The target is a lipoyl-binding domain-containing protein from Thermaceae, and the sequence shown may be just one domain of it. The binder is a helical minibinder of 70 residues.

Target sequence: MAKVSVVVPDVWGEDKSQEAVIVNWYYPEGAEVREGDLLAEGMLEKVTFEIRAPASGRLARILAPVDATVKAGHVVAEIETG

Starting binder: ESRIEIYKRLIRRILRMEGAEELFEEAVREMERVLREMGFSEADLDDPENRRRFFHRLLDAVFELIDRAQ

Backbone model:
Amino acid sequence: MAKVSVVVPDVWGEDKSQEAVIVNWYYPEGAEVREGDLLAEGMLEKVTFEIRAPASGRLARILAPVDATVKAGHVVAEIETG
Amino acid sequence: ESRIEIYKRLIRRILRMEGAEELFEEAVREMERVLREMGFSEADLDDPENRRRFFHRLLDAVFELIDRAQ
């Protein structure tokens, strides 16, 4: 059983120290998801950004729930493939 | 914790980041207005597409409130 990490995209400009927040999750733990599905949204300053599934599988864990503070590259969830 | 309480917590966080935490009660009323305009109960927010549409309208309303207060 393989795991794929879901990570926050680097939507930061030059100031990488700014913190973003997870504002929505669109699937619960255990849900089947397909590559490209909109899993969550974050907000950096006043702008939202999308977090999409990097692979198809089961959304096994949500590590950064709504209201969690995140930065570029943080692992927010795990998808189990196979 | 209910989805409404989670959104209230997000609202407070947004307001704090904007230096406008005194607007919290008004922002909660804006949230209630947005729900009424969309015809959404709390149960309607169980649908992910409804949550996405609601959140974006809410965010617009909150930043509009902040802009008017300045």

The site lies mostly on the target's β-strands. It combines nonpolar V21, V23, M43 and V66 with N24, Y26, T48 and T69, acidic E41, E50 and D67, and basic K46. The binder meets it with helix 1 (positions 6 to 18 at the interface) and helix 4 (position 48 onward).

All structures and effects on binding here are computed, not measured. Each variant adds mutations to the baseline, the best binder so far, and is compared with it.

## Variant 1: I6L/R13E

Binder I6 rests on target V66, while R13 touches target V21, hydrogen-bonds to target T69 and the D67 backbone, and pairs with that aspartate's charge. With I6L/R13E, predicted affinity decreases. L6 keeps its contact, but E13 only grazes its neighbors, plausibly because target D67 repels a second carboxylate.

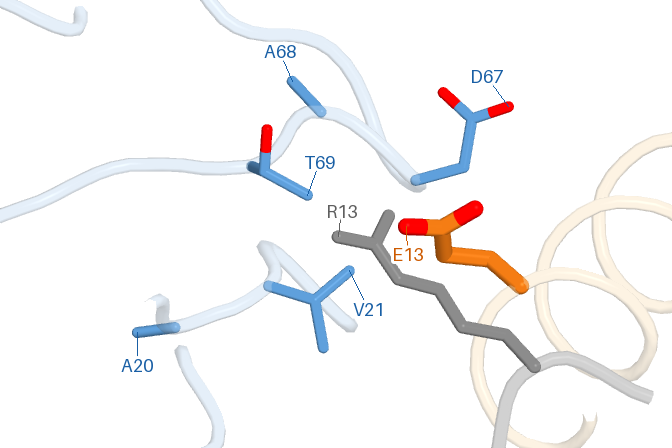
R13E near target V21, D67 and T69, with the old side chain in gray, the new one in orange and target residues in blue. Dashes in these pictures mark polar contacts in a single prediction; a bond that most other predictions lack is treated as absent in the text.

## Variant 2: I4V/L10I

Binder I4 has no stable partner on the target, and L10 lies against target V23. I4V/L10I leaves predicted affinity about where it is, and the baseline stands. V4 makes no lasting contact either, while I10 touches target V23 and V66. An aliphatic side chain of the same size appears acceptable at position 10.

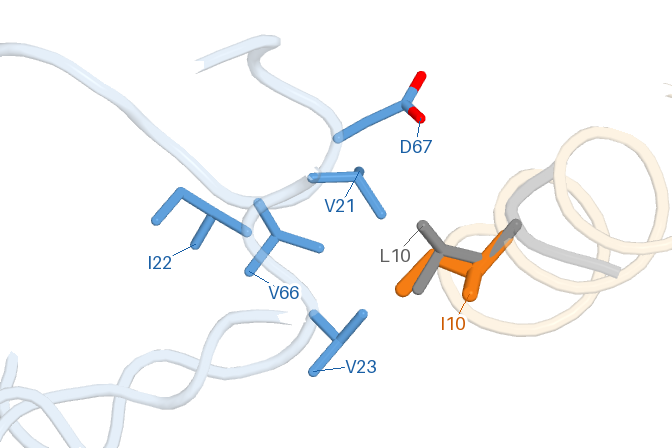
L10I beside target V21, V23 and V66.

## Variant 3: L10W/L59S

These two binder leucines cover target V23 and M43, respectively. Modelled binding under L10W/L59S is severely impaired. No reliable pose emerges, so the new contacts are unknown. Tryptophan may be too bulky for position 10, or serine may be too polar for position 59.

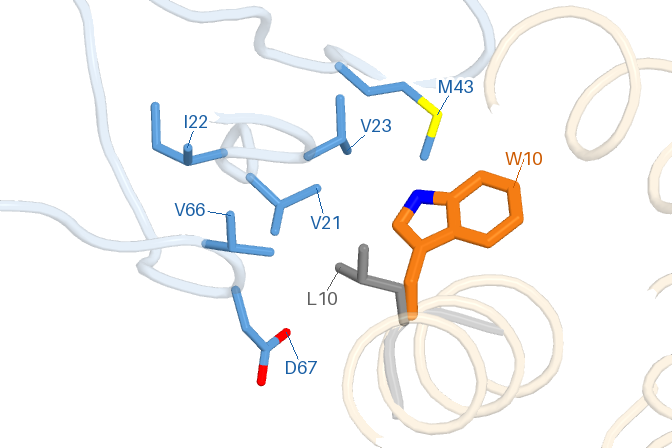
L10W, laid onto the baseline's pose, among target V21, V23, M43 and V66.

## Variant 4: L10R/F63Y

Binder L10 meets target V23, and F63 lies along target K46. When L10R/F63Y is applied, binding is expected to weaken sharply. The binder again cannot be placed with confidence. Burying a charge among valines is a plausible cost, although the tyrosine's share cannot be separated.

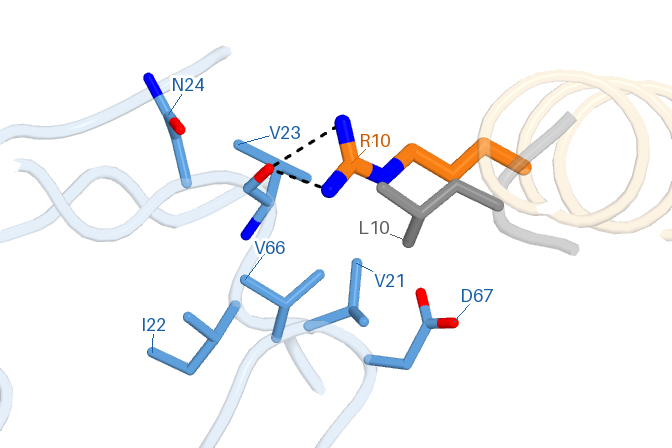
L10R near target V21, V23, V66 and D67.

## Variant 5: L10M/I14Y

Binder L10 and I14 make nonpolar contacts with target V23 and M43. With L10M/I14Y, the design is predicted to rank below the baseline. M10 touches target V23 and D67, but Y14 only brushes target M43, E45 and K46, and binder R13 loses its hydrogen bond to target T69. Looser seating of helix 1 may be responsible.

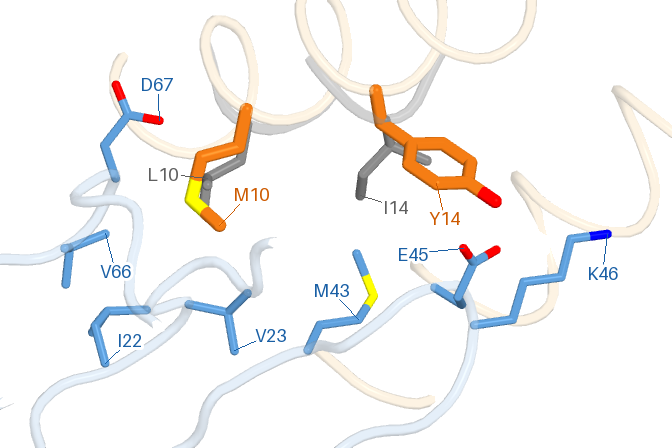
L10M/I14Y with target V23, M43, E45, K46 and D67.

## Variant 6: I14W/M17K

Binder I14 sits on target M43, while M17 just reaches target E45. Under I14W/M17K, affinity is predicted to stay about level, so neither mutation is kept. W14 holds the methionine contact and K17 remains marginal, though binder R13 gives up its bond to target T69. Position 14 seems able to accommodate a large ring.

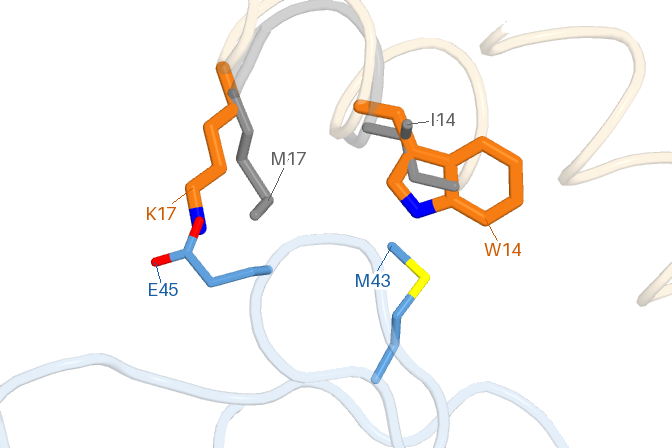
I14W/M17K beside target M43 and E45.

## Variant 7: I14F/R51F

Binder I14 contacts target M43, and R51 lies against target Y26 while hydrogen-bonding to the target's W25 backbone. I14F/R51F weakens predicted affinity. F14 touches target V21 and M43, F51 moves to target N24, and binder R52 leaves target L38. Phenylalanine cannot replace the arginine's hydrogen bond, which may outweigh the added packing.

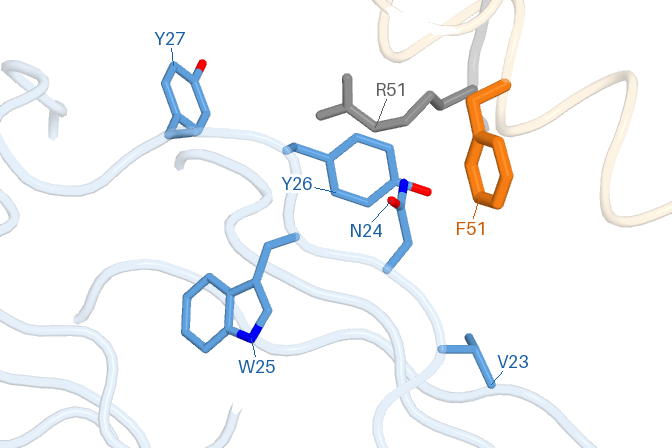
R51F near target N24, W25 and Y26.

## Variant 8: L10H/F63E

Binder L10 and F63 rest on target V23 and K46. Computed binding under L10H/F63E is impaired. H10 keeps its partner and E63 forms a salt bridge with target K46, but binder R13 loses its hydrogen bonds and binder L59 leaves target M43. The new charge pair apparently fails to repay these losses.

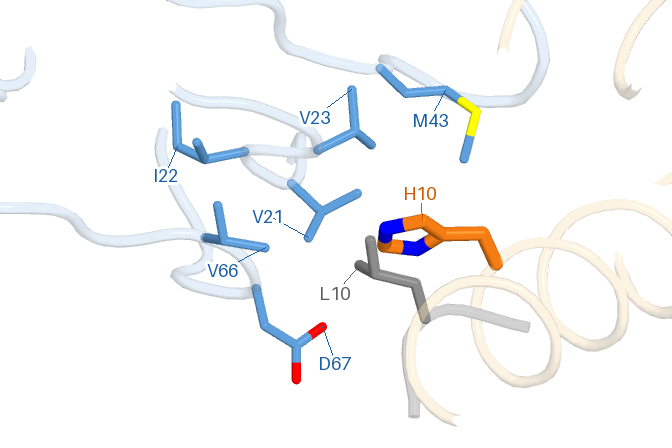
L10H among target V21, V23, M43 and V66.

## Variant 9: R3Y/R13K

Binder R3 makes no lasting contact, whereas R13 engages target V21, D67 and T69. When R3Y/R13K is applied, binding is expected to strengthen, and this variant becomes the baseline. Y3 has no stable partner. K13 retains the packing and hydrogen bonds, but rests against target D67 without the salt bridge. These contacts do not explain the gain, and neither mutation can be credited alone.

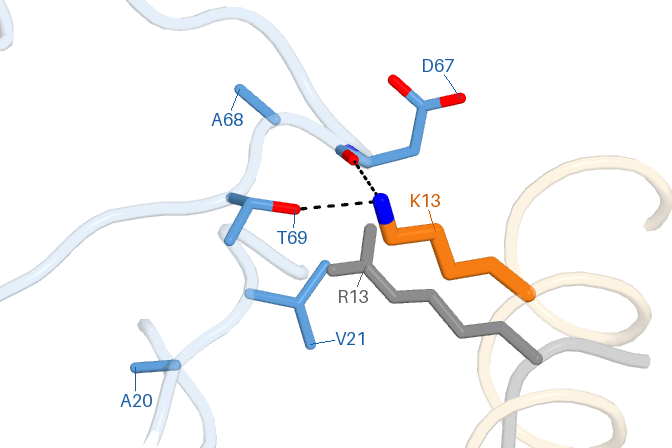
R13K beside target V21, D67 and T69.

## Variant 10: R51F/R52M

In the new baseline, binder R51 bonds to the target's W25 backbone, while R52 touches target Y26 and L38 and forms salt bridges with target E41 and E50. With R51F/R52M, the design is predicted to rank far below the baseline. F51 meets target N24 and Y26, and M52 meets target Y26 and E41. Such packing is probably a poor substitute for the arginines' polar bonds.

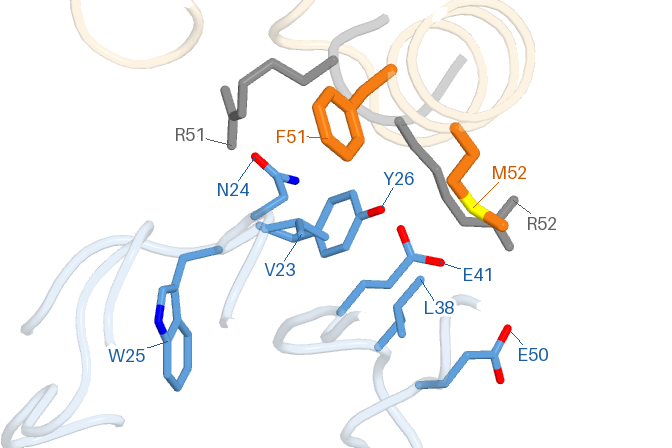
R51F/R52M with target N24, W25, Y26, E41 and E50.

## Variant 11: K13E/R52E

Binder K13 sits against target D67, and R52 pairs with target E41 and E50. With K13E/R52E, predicted affinity drops steeply. The model yields no dependable pose. Both mutations would bring negative charge to acidic patches, so repulsion is a likely cause.

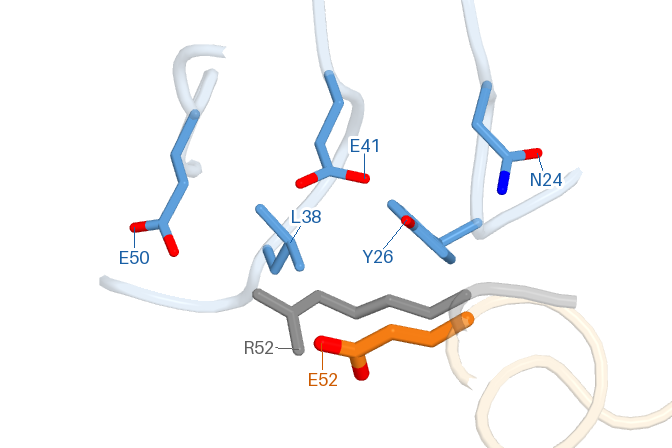
R52E near target Y26, E41 and E50.

## Variant 12: Y7V/K13R

Binder Y7 hydrogen-bonds to target N24, and K13 to target T69 and the D67 backbone. Y7V/K13R greatly weakens predicted affinity. V7 has no stable contact, although R13 regains its salt bridge and binder Y3 picks up target N24. Losing the tyrosine's reach at position 7 is a plausible cause, but the return to arginine may contribute.

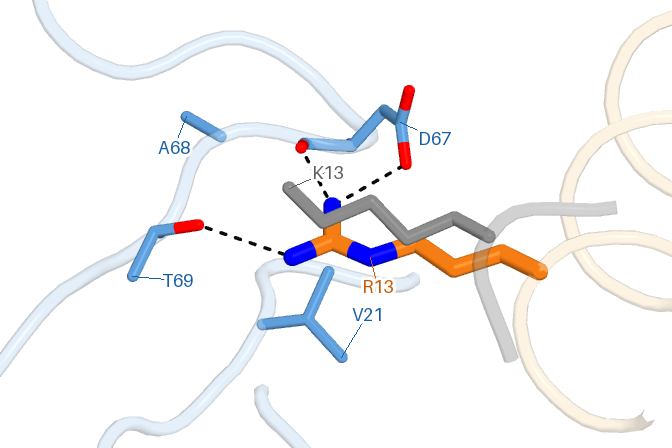
K13R beside target V21, D67 and T69.

## Variant 13: I14Y/L59Y

Binder I14 and L59 both touch target M43. Predicted binding under I14Y/L59Y is badly impaired. Y59 contacts target M43 and K46, Y14 merely skims target E45, and binder K13 loses target V21 and T69. Hydrogen bonds around target N24 also rearrange, suggesting that two large rings at the methionine shift the binder.

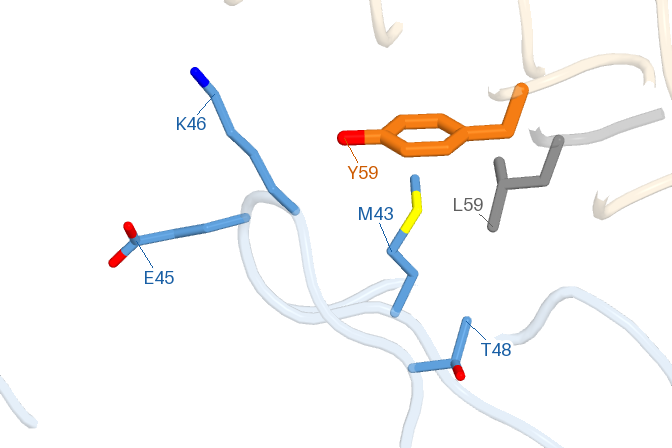
L59Y among target M43, E45, K46 and T48.

## Variant 14: K13R/H56R

Binder K13 engages target V21, D67 and T69, while H56 hydrogen-bonds to target E41 and touches target T48. When K13R/H56R is applied, binding is expected to weaken. R13 adds a salt bridge to target D67, but R56 finds no steady partner. Histidine's compact shape may matter more here than a positive charge.

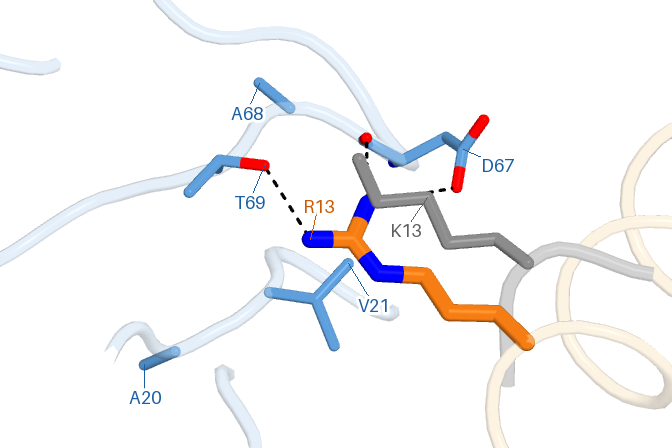
K13R near target A20, V21, D67 and T69.

## Variant 15: P48V/R52I

Binder P48 and R52 both lie against target Y26, and R52 also reaches target L38, E41 and E50. With P48V/R52I, the computed ranking falls below the baseline. Both new residues keep the tyrosine contact, and I52 adds target N24. The salt bridges are gone, however, which probably contributes to the decline.

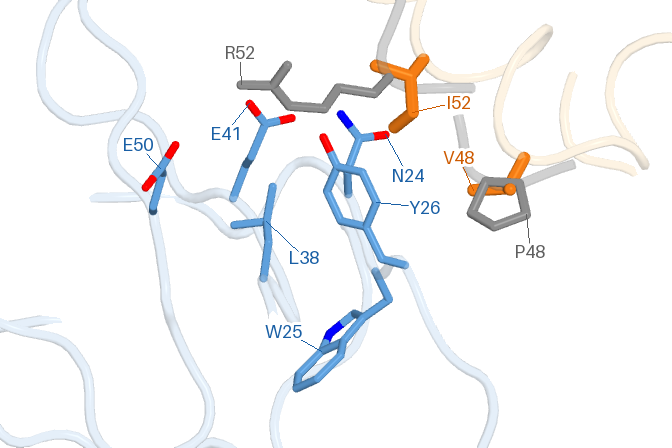
P48V/R52I with target N24, Y26, E41 and E50.

## Variant 16: R9Y/E18D

Binder R9 forms a salt bridge with target D67, as E18 does with target K46. Under R9Y/E18D, affinity is predicted to fall sharply. D18 preserves its bridge, but Y9 only leans on target D67, and binder F55 leaves target N24. The missing charge pair is a likely reason, though the shorter acid may also cost something.

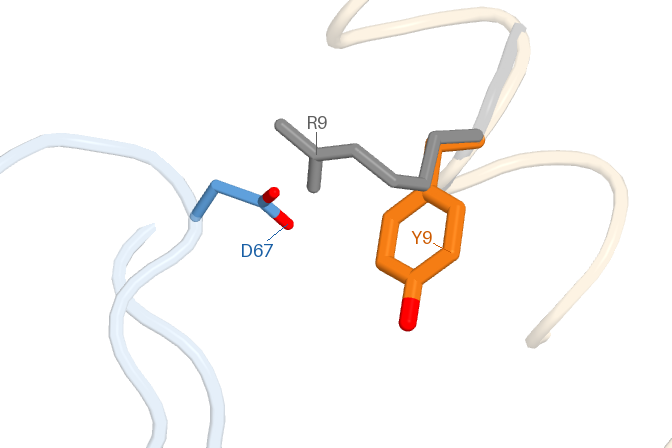
R9Y beside target D67, with the old binder laid onto the new pose.

## Variant 17: P48L/H56N

Binder P48 touches target Y26, and H56 engages target E41 and T48. P48L/H56N lowers predicted affinity. L48 extends over target Y26 and Y27, N56 makes no stable contact, and binder R51 shifts its backbone bond from target W25 to Y26. The wider packing seemingly cannot offset the lost histidine contacts.

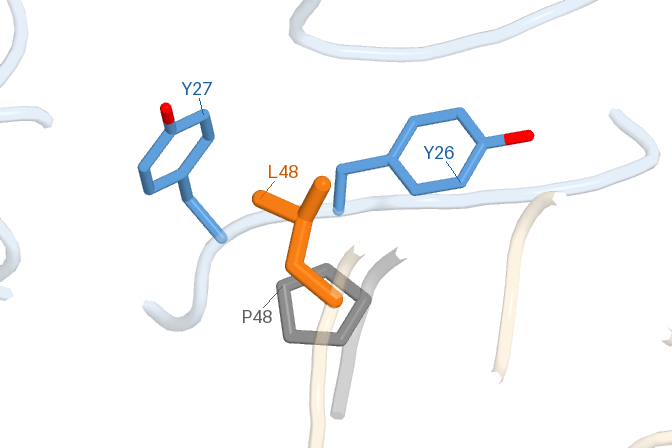
P48L beside target Y26 and Y27.

## Variant 18: R51V/H56L

Binder R51 hydrogen-bonds to the target's W25 backbone, and H56 to target E41. Modelled binding under R51V/H56L is greatly impaired. No trustworthy pose results. Neither new side chain can form hydrogen bonds, which may leave helix 4 poorly anchored.

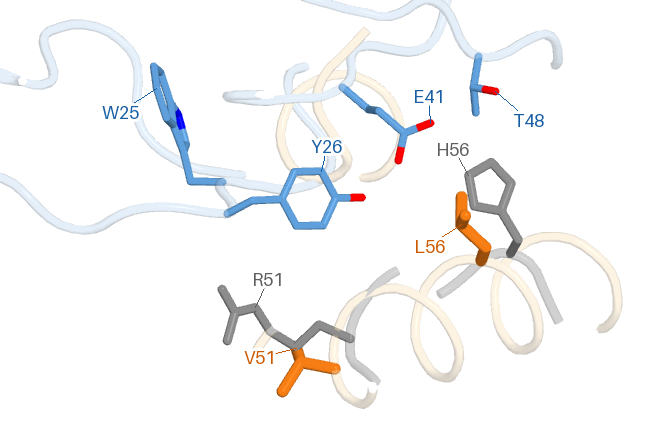
R51V/H56L, laid onto the baseline's pose, near target W25, Y26, E41 and T48.

## Variant 19: I4V/L59A

Binder I4 lacks a stable contact, and L59 rests on target M43. When I4V/L59A is applied, binding is expected to strengthen greatly, and both mutations enter the baseline. Neither new residue steadily touches the target. Instead, binder Y7 trades target N24 for the target's V23 backbone and V66, and binder L10 gains target V21. Links from binder K13 to target T69 and from binder E18 to target K46 disappear.

A smaller residue at position 59 may let the helices settle better onto the nonpolar patch. I4V brings no evident gain in variant 2, which hints at L59A, but neither mutation is tested alone.

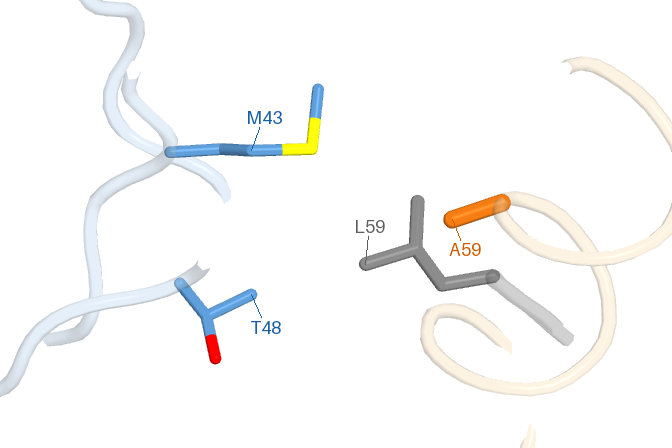
L59A beside target M43 and T48.

## What the target wants

The best design carries R3Y/I4V/R13K/L59A. It has a confidently modelled interface and is predicted to bind far better than the starting binder.

Final binder: ESYVEIYKRLIRKILRMEGAEELFEEAVREMERVLREMGFSEADLDDPENRRRFFHRLADAVFELIDRAQ

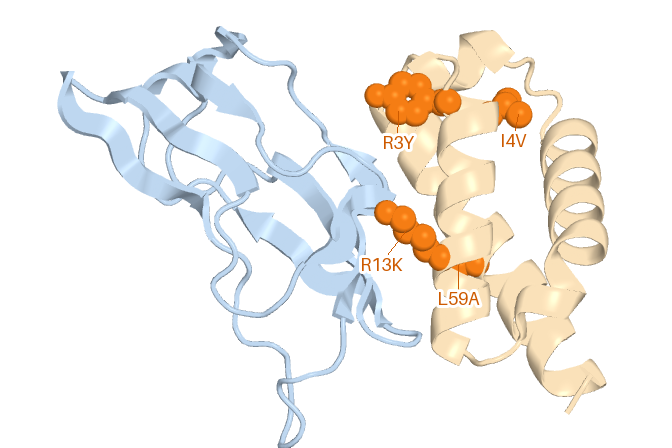
The final complex, with the target in pale blue, the binder in pale orange and side chains that differ from the start as orange spheres.

The predictions favor a nonpolar center, with binder I6, L10, I14, M17, F55 and F63 covering target V21, V23, M43 and V66. Position 10 suits leucine or isoleucine, and position 14 suits isoleucine and tolerates tryptophan. The best variant has alanine at position 59, so more side-chain contact is not always an advantage.

Around this center, the predictions favor tyrosine at binder position 7, arginine at 9 and lysine at 13, the last two facing target D67. On helix 4 they favor R51 for hydrogen bonds to target N24 and W25, P48 and R52 against target Y26, and H56 against target T48. Binder R52 lacks its salt bridges in the final model, so its value may not rest on them alone. The binder's own D67 pairs with target K46.

Because all mutations come in pairs, the warnings are inferences. The predictions disfavor acids at binder positions 13 and 52, bulky or polar residues at 10, tyrosines crowding target M43, and replacing the polar contacts at binder positions 7, 9, 51, 52 and 56 with side chains that only pack or fail to engage.